User: The target is an Lrp/AsnC family leucine-responsive transcriptional regulator from Alphaproteobacteria.

Target sequence: MGAGVPNADQRLDARDLAILELVQRNADWSHGEIGRQIGLSVSAVNDRIRRMVAAKVIRGWTADLDPGALGLHLLAFVNVLIDRAELIPAFAERIAAYPEVQECHHLAGDWNYILKVRVPTTAALENFISCELKEKLKVSRTATTIVLRSLKDSPALPIMNGGAAR

Starting binder: SRLSDREVALYAAQLILTGRERSGDPDDADFDPADRRRLIALMREAKRRGNAEAIDMMRRFLARSKGAESRSPEVIAAFREILAQ

Predicted starting complex, target first:
């Protein structure tokens, strides 16, 4: 008995998971193509996708872009410490507006946040840290790690549909 | 394996940022001895290879330097020597 498990109408079944596996890798397939791959009609695929979008299981559709093609040659992770608690709400509100910040996560441990930052150059990174984080957002300390190479950088989630994630 | 010219420049940038973060002053740097030696070695090799990004980075570091008041006088001296070669 699945304590805490929603009823069947709220759970993802194996065919829902198969659809999710396909669309997170390539959303450009038609519903007919998806149906042919998983053994469902076009209308059944369409209905399942609409339900998963309405339920926010599929939160949206985006393109997967090459940062290098856009001149964004530097990826860094920046730990942030804000040592005055009254400054945290302003930081949290304003950080969302920085397009160079792909991710901001509240951390366990000694640092408050970690940022995933993409910029074109080391000079741009230095300016972002000193001007935007420290001067404007009043960050008290930073600890930055520059990525030399990305061996894997994917938004794909592991989907356990009767087996190991791909 | 051997780092590419771009990876050398990024690693040097990492070491410089670590030094700036240790100092707490965006216009200064405070390197531990291992990072200082590694940075100087990376930049000497980068200059020998004509790594334009690393060379520019040394020039920008010196332009922001506090001179005699810097916490990193050995790096300042080394970068001046390297750029002069």
């Amino acid at each position: 008995m699945g304590a805490g498990v929603p009823n069947a109408d709220q759970r993802l079944d194996a065919r829902d998971l198969a659809i999710l596996e396909l669309v997170q890798r390539n959303a450009d397939w038609s519903h007919g193509e998806i149906g042919r791959q998983i053994g469902l009609s076009v209308s059944a695929v369409n209905d399942r996708i609409r339900r998963m979008v309405a339920a926010k299981v599929i939160r949206g559709w985006t393109a997967d872009l090459d940062p290098g093609a856009l001149g964004l040659h530097l990826l860094a992770f920046v730990n942030v410490l804000i040592d005055r608690a009254e400054l945290i709400p302003a930081f949290a509100e304003r950080i969302a507006a920085y397009p160079e910040v792909q991710e901001c996560h509240h951390l366990a441990g000694d640092w408050n946040y970690i940022l995933k930052v993409r910029v074109p150059t080391t000079a741009a990174l230095e300016n972002f840290i000193s001007c935007e984080l420290k001067e404007k957002l009043k960050v008290s300390r930073t600890a930055t790690t520059i990525v030399l190479r990305s061996l894997k950088d994917s938004p794909a989630l592991p989907i356990m549909n009767g087996g190991a994630a791909r | 394996s051997r780092l590419s010219d771009r990876e050398v420049a990024l690693y040097a940038a990492q070491l410089i940022l670590t030094g700036r973060e240790r100092s707490g002053d965006p216009d200064d740097a405070d390197f531990d001895p291992a990072d200082r030696r590694r940075l100087i070695a990376l930049m000497r090799e980068a200059k020998r290879r004509g790594n334009a990004e690393a060379i520019d980075m040394m020039r920008r570091f010196l332009a922001r330097s506090k001179g005699a008041e810097s916490r990193s006088p050995e790096v300042i001296a080394a970068f001046r020597e390297i750029l002069a070669q």

All structures and substitution effects here are computed predictions, not measurements.

What does A13S+Q14M do in the binder's first helix?

Advisor: Computed binding goes down sharply. In the starting design, A13 rests against target T122, while Q14 hydrogen-bonds to the backbone of target T144 and I146. The variant cannot be placed reliably on the target. Methionine's inability to make those bonds is a plausible cause, though serine may contribute. The starting design remains the template.

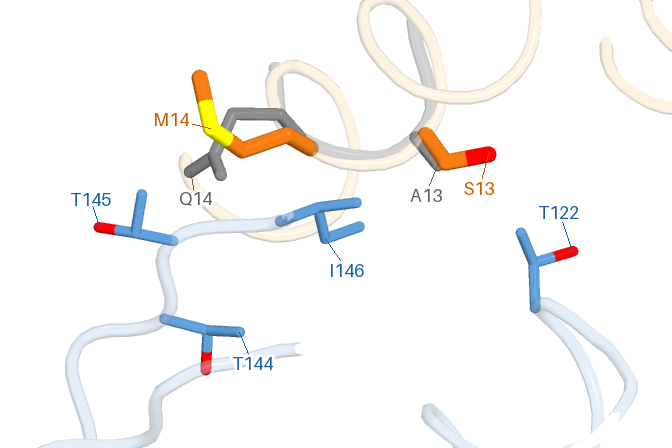
A13S+Q14M near target T122, T144, T145 and I146, with old side chains gray, new ones orange and target residues blue. These views use one predicted model apiece and draw its polar contacts as dashes; the description keeps to bonds found in a majority of the models.

User: What about L17I, in the same helix?

Advisor: This variant is expected to be a stronger binder and becomes the template. Leucine contacts target I129 and T144, whereas isoleucine contacts L125 and T144. Its branch nearer the backbone may fit better between the target's helix and strand.

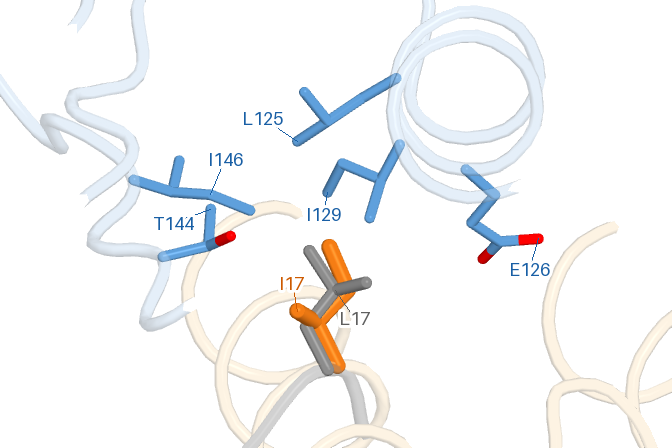
L17I among target L125, E126, I129, T144 and I146.

User: How does E7Y+Q14M compare with that template?

Advisor: It is less likely to bind, by the model, and is set aside. Y7 keeps the contact with target L148 but loses glutamate's salt bridge to R149. M14 touches target I146 without glutamine's backbone hydrogen bonds. Either loss of polar pairing could account for the decline.

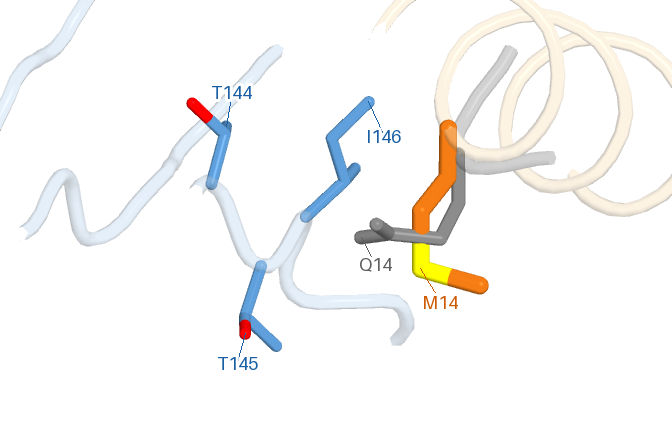
Q14M beside target T144, T145 and I146.

User: And E21T+R60M, in helices 1 and 3?

Advisor: Computed binding falls steeply. E21 hydrogen-bonds to target T142 and T144, including the T144 backbone, while the shorter threonine only grazes I129 and K134. M60 gives up arginine's hydrogen bond to target T122 and salt bridge to E126. Binder R6, Q14 and I17 also lose contacts, suggesting that the disturbance spreads along helix 1.

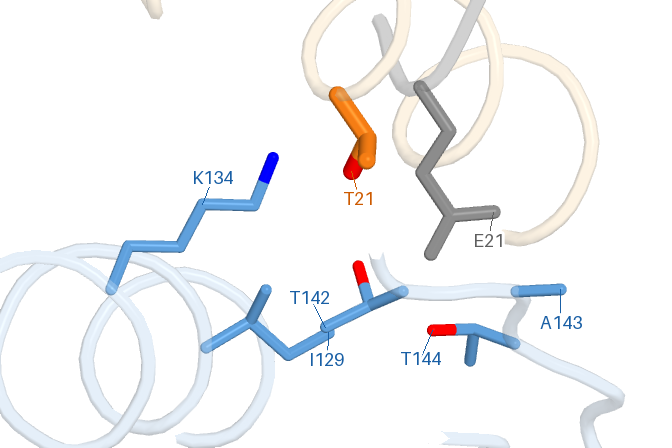
E21T with target I129, K134, T142, A143 and T144.

User: What happens with I17V+E21Y?

Advisor: A much weaker binder is expected, and its position on the target is uncertain. Valine trims the side chain that meets target L125 and T144, and tyrosine puts a bulky ring where glutamate bonds to the strand. This round cannot separate their effects.

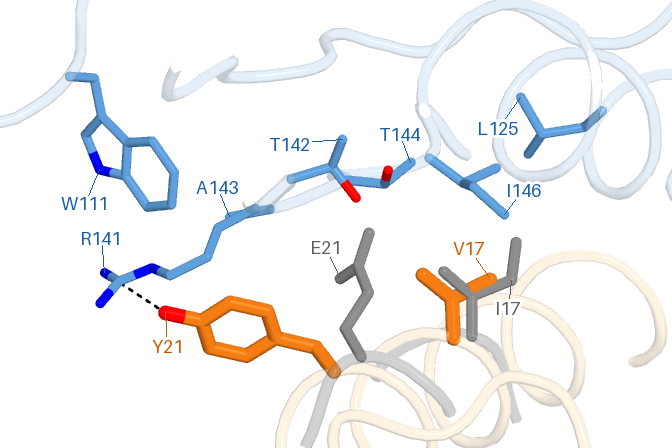
I17V+E21Y near target L125, T142, A143, T144 and I146.

User: What if the charges are swapped, with E21R+R60E?

Advisor: The design is far less likely to bind, by the model, which finds no dependable arrangement for the pair. Arginine probably cannot replace E21 as a hydrogen-bond acceptor, and E60 would put a negative charge near target E126, the former salt-bridge partner.

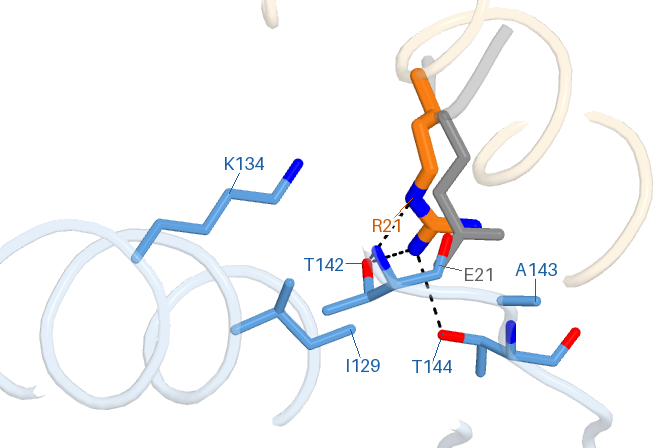
E21R alongside target I129, K134, T142, A143 and T144.

User: How does R6Q+A9L fare, near the start of helix 1?

Advisor: Computed binding goes up, and both substitutions join L17I in the template. Q6 only brushes target H73, where arginine makes a backbone hydrogen bond, and neither residue at binder position 9 has a lasting target contact. Binder M57 now leans on target T122. The local contacts do not explain the gain.

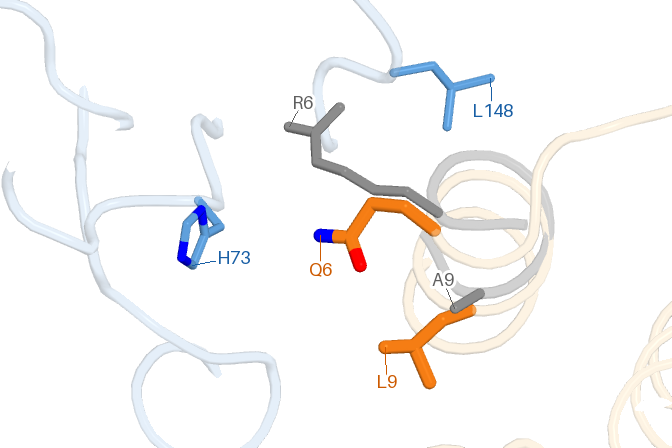
R6Q+A9L with target H73 and L148.

User: What does E21Y do alone?

Advisor: It makes binding far less likely, by the model, and leaves the binder without a reliable placement. Replacing E21 is therefore enough for a large predicted loss. Tyrosine has a hydroxyl, but presumably cannot reproduce the carboxylate's bonds to target T142 and T144.

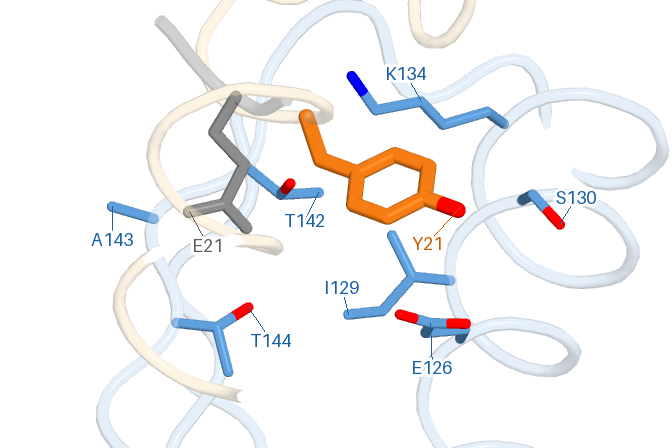
E21Y amid target E126, I129, K134, T142 and T144.

User: And the neighboring pair R20E+E21A?

Advisor: This is expected to be a much weaker binder. R20's salt bridge to target E126 disappears along with E21's strand hydrogen bonds, and neither replacement holds on to the target. Binder R64 picks up a salt bridge to E126, which evidently does not compensate.

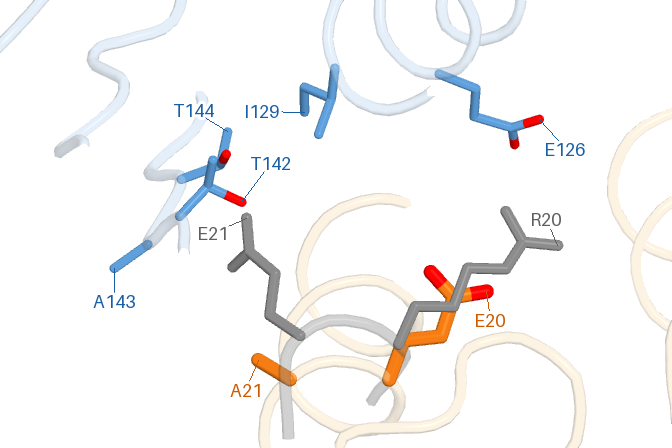
R20E+E21A near target E126, I129, T142, A143 and T144.

User: What comes of L10I+M57K?

Advisor: Computed binding goes down. I10 touches the same target residues as leucine: L74, I146 and L148. K57 trades methionine's packing against target T122 for a hydrogen bond to it and a salt bridge to E126, while binder R60 loses those same interactions. Lysine may simply displace a useful neighbor, although the altered shape at position 10 could also matter.

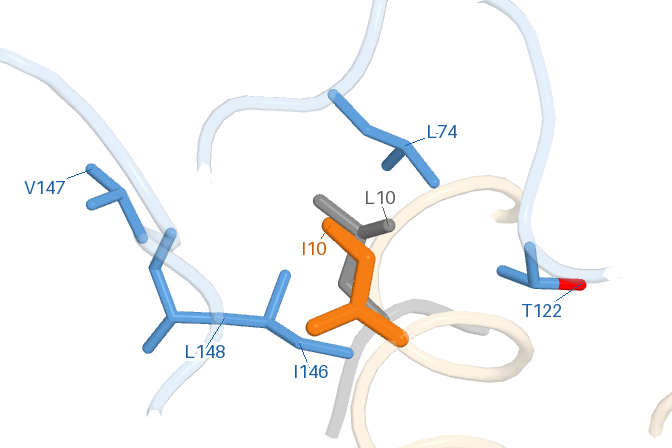
L10I among target L74, T122, I146, V147 and L148.

User: What about R20E by itself?

Advisor: Computed binding is about the same, so the template keeps R20. The salt bridge to target E126 goes, while binder E53 gains contacts with target T121 and T122. That bridge appears dispensable, which points to E21A as the main cause of the loss with R20E+E21A.

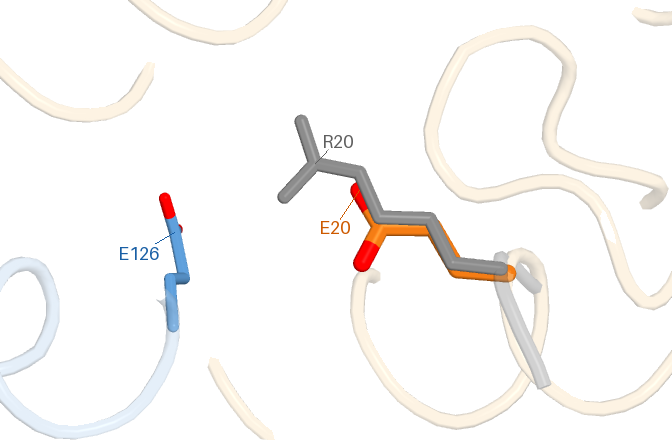
R20E and target E126.

User: How does Q14Y turn out?

Advisor: A weaker binder is expected. Tyrosine lies against target T145 and I146 but lacks glutamine's hydrogen bonds to the backbone of T144 and I146. An amide can both donate and accept hydrogen bonds, which likely suits exposed strand backbone better than a ring does.

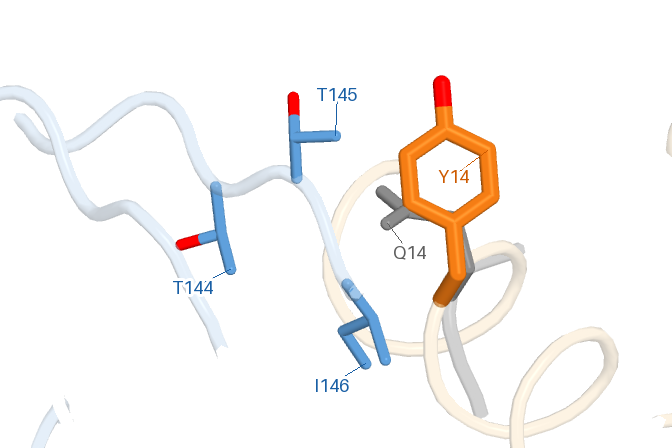
Q14Y next to target T144, T145 and I146.

User: What is the effect of Y11F+R60K?

Advisor: The variant is less likely to bind, by the model. F11 preserves tyrosine's contact with target L148, but K60 keeps none of arginine's interactions with target T122, A123 and E126. This suggests that arginine's reach and hydrogen bonding matter beyond its charge, though Y11F cannot be ruled out as a cause.

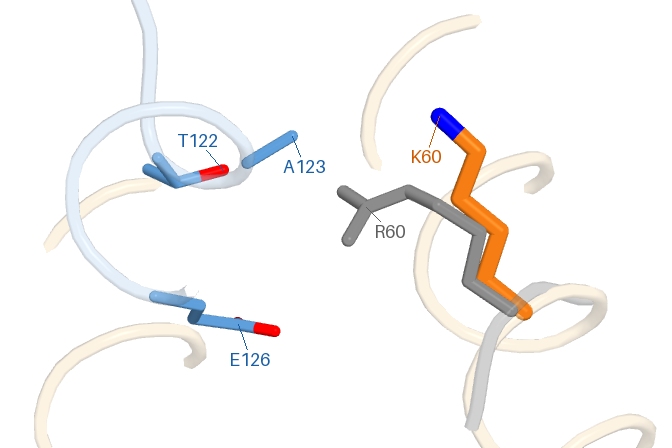
R60K beside target T122, A123 and E126.

User: And E21L?

Advisor: Computed binding drops a long way, and no trustworthy placement emerges. Leucine is close to glutamate in size, but its side chain cannot hydrogen-bond to target T142 or T144. Filling the space seems insufficient here.

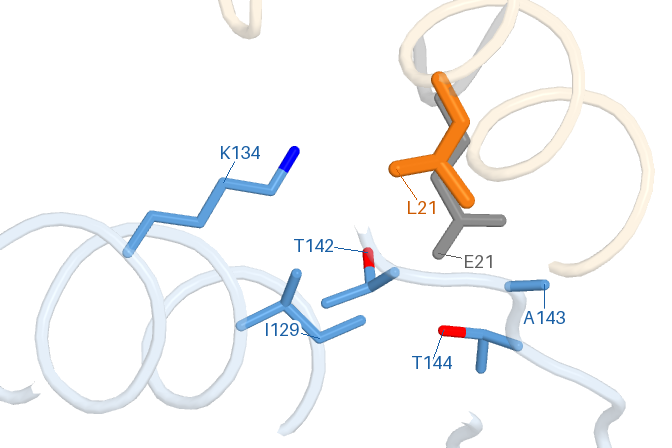
E21L, overlaid on the template's pose, with target I129, K134, T142, A143 and T144.

User: What does Q6R+G24D do?

Advisor: It is expected to give a stronger binder, and both substitutions enter the template. R6 turns a glancing contact with target H73 back into a backbone hydrogen bond, while binder loop position 24 has no persistent target contact before or after. Binder E53 gains a hydrogen bond to target T122, though binder L10 and R20 lose target L74 and E126, respectively. The restored bond or an indirect loop effect could be responsible.

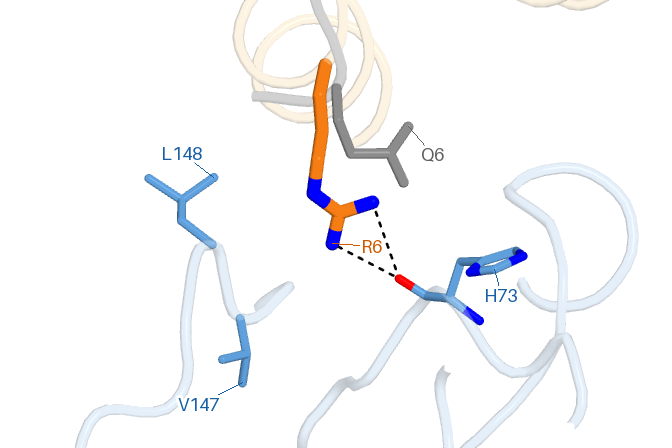
Q6R near target H73, V147 and L148.

User: How about I17R on this template?

Advisor: Computed binding goes down. Isoleucine nestles among target L125, I129 and T144. Arginine keeps the latter two, loses L125 and brings its positive charge close to target K134. Repulsion and a poorer nonpolar fit are the likely reasons.

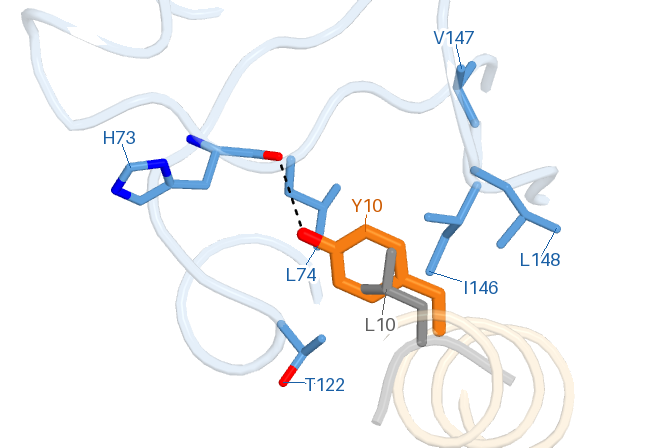
I17R among target L125, I129, K134 and T144.

User: And Y11R+I76V?

Advisor: It is about as likely to bind as the template, by the model, and is not carried forward. R11 still lies against target L148, perhaps using its nonpolar stem in place of the ring, and binder L10 regains target L74. Position 76, in binder helix 4, makes no consistent target contact with either side chain.

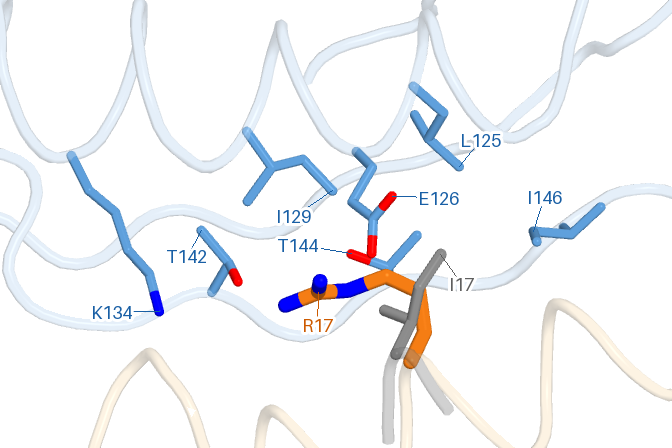
I17R and its target neighbors L125, I129, K134 and T144.



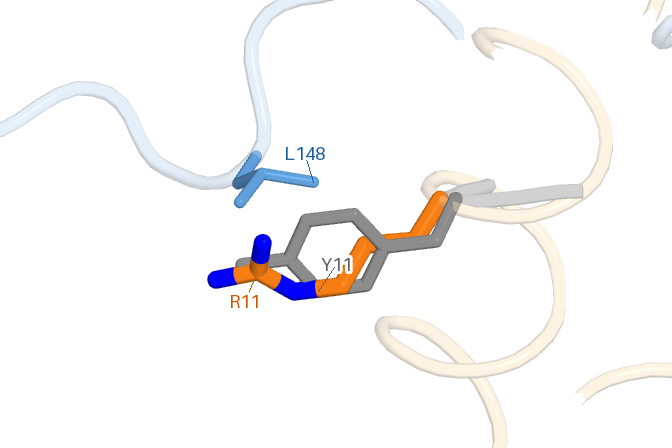
Y11R against target L148.

User: Which design ranks highest overall?

Advisor: The one carrying A9L+L17I+G24D, with the starting arginine at position 6. It is expected to be a much stronger binder than the start, and its interface is predicted with confidence.

Final binder: SRLSDREVLLYAAQLIITGRERSDDPDDADFDPADRRRLIALMREAKRRGNAEAIDMMRRFLARSKGAESRSPEVIAAFREILAQ

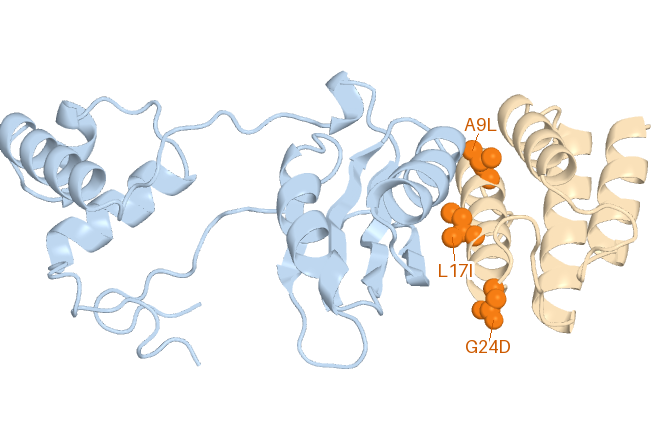
The final complex, with the target pale blue, the binder pale orange and the side chains that differ from the start as orange spheres.

User: What does this target want from a binder?

Advisor: The predictions favor a helix that offers polar side chains to the target strand from T142 to I146. Binder E21 is the clearest requirement, since every variant replacing it suffers a large fall in computed binding. Q14 supplies an amide for the same strand's backbone.

Around these, the predictions favor nonpolar contacts: isoleucine at binder position 17 against target L125, I129 and T144, L10 against target I146 and L148, and A13 and M57 against target T122. Binder R6 reaches the backbone of target H73, and R60 pairs with target E126. Apart from position 17, these preferences rest on paired substitutions and are less certain, as are the roles of L9 and D24. Binder positions 11, 20 and 76 appear more tolerant.

The predictions argue against trading strand hydrogen bonds for hydrophobic bulk, placing positive charge near target K134, or adding a residue that competes with binder R60 for its partners.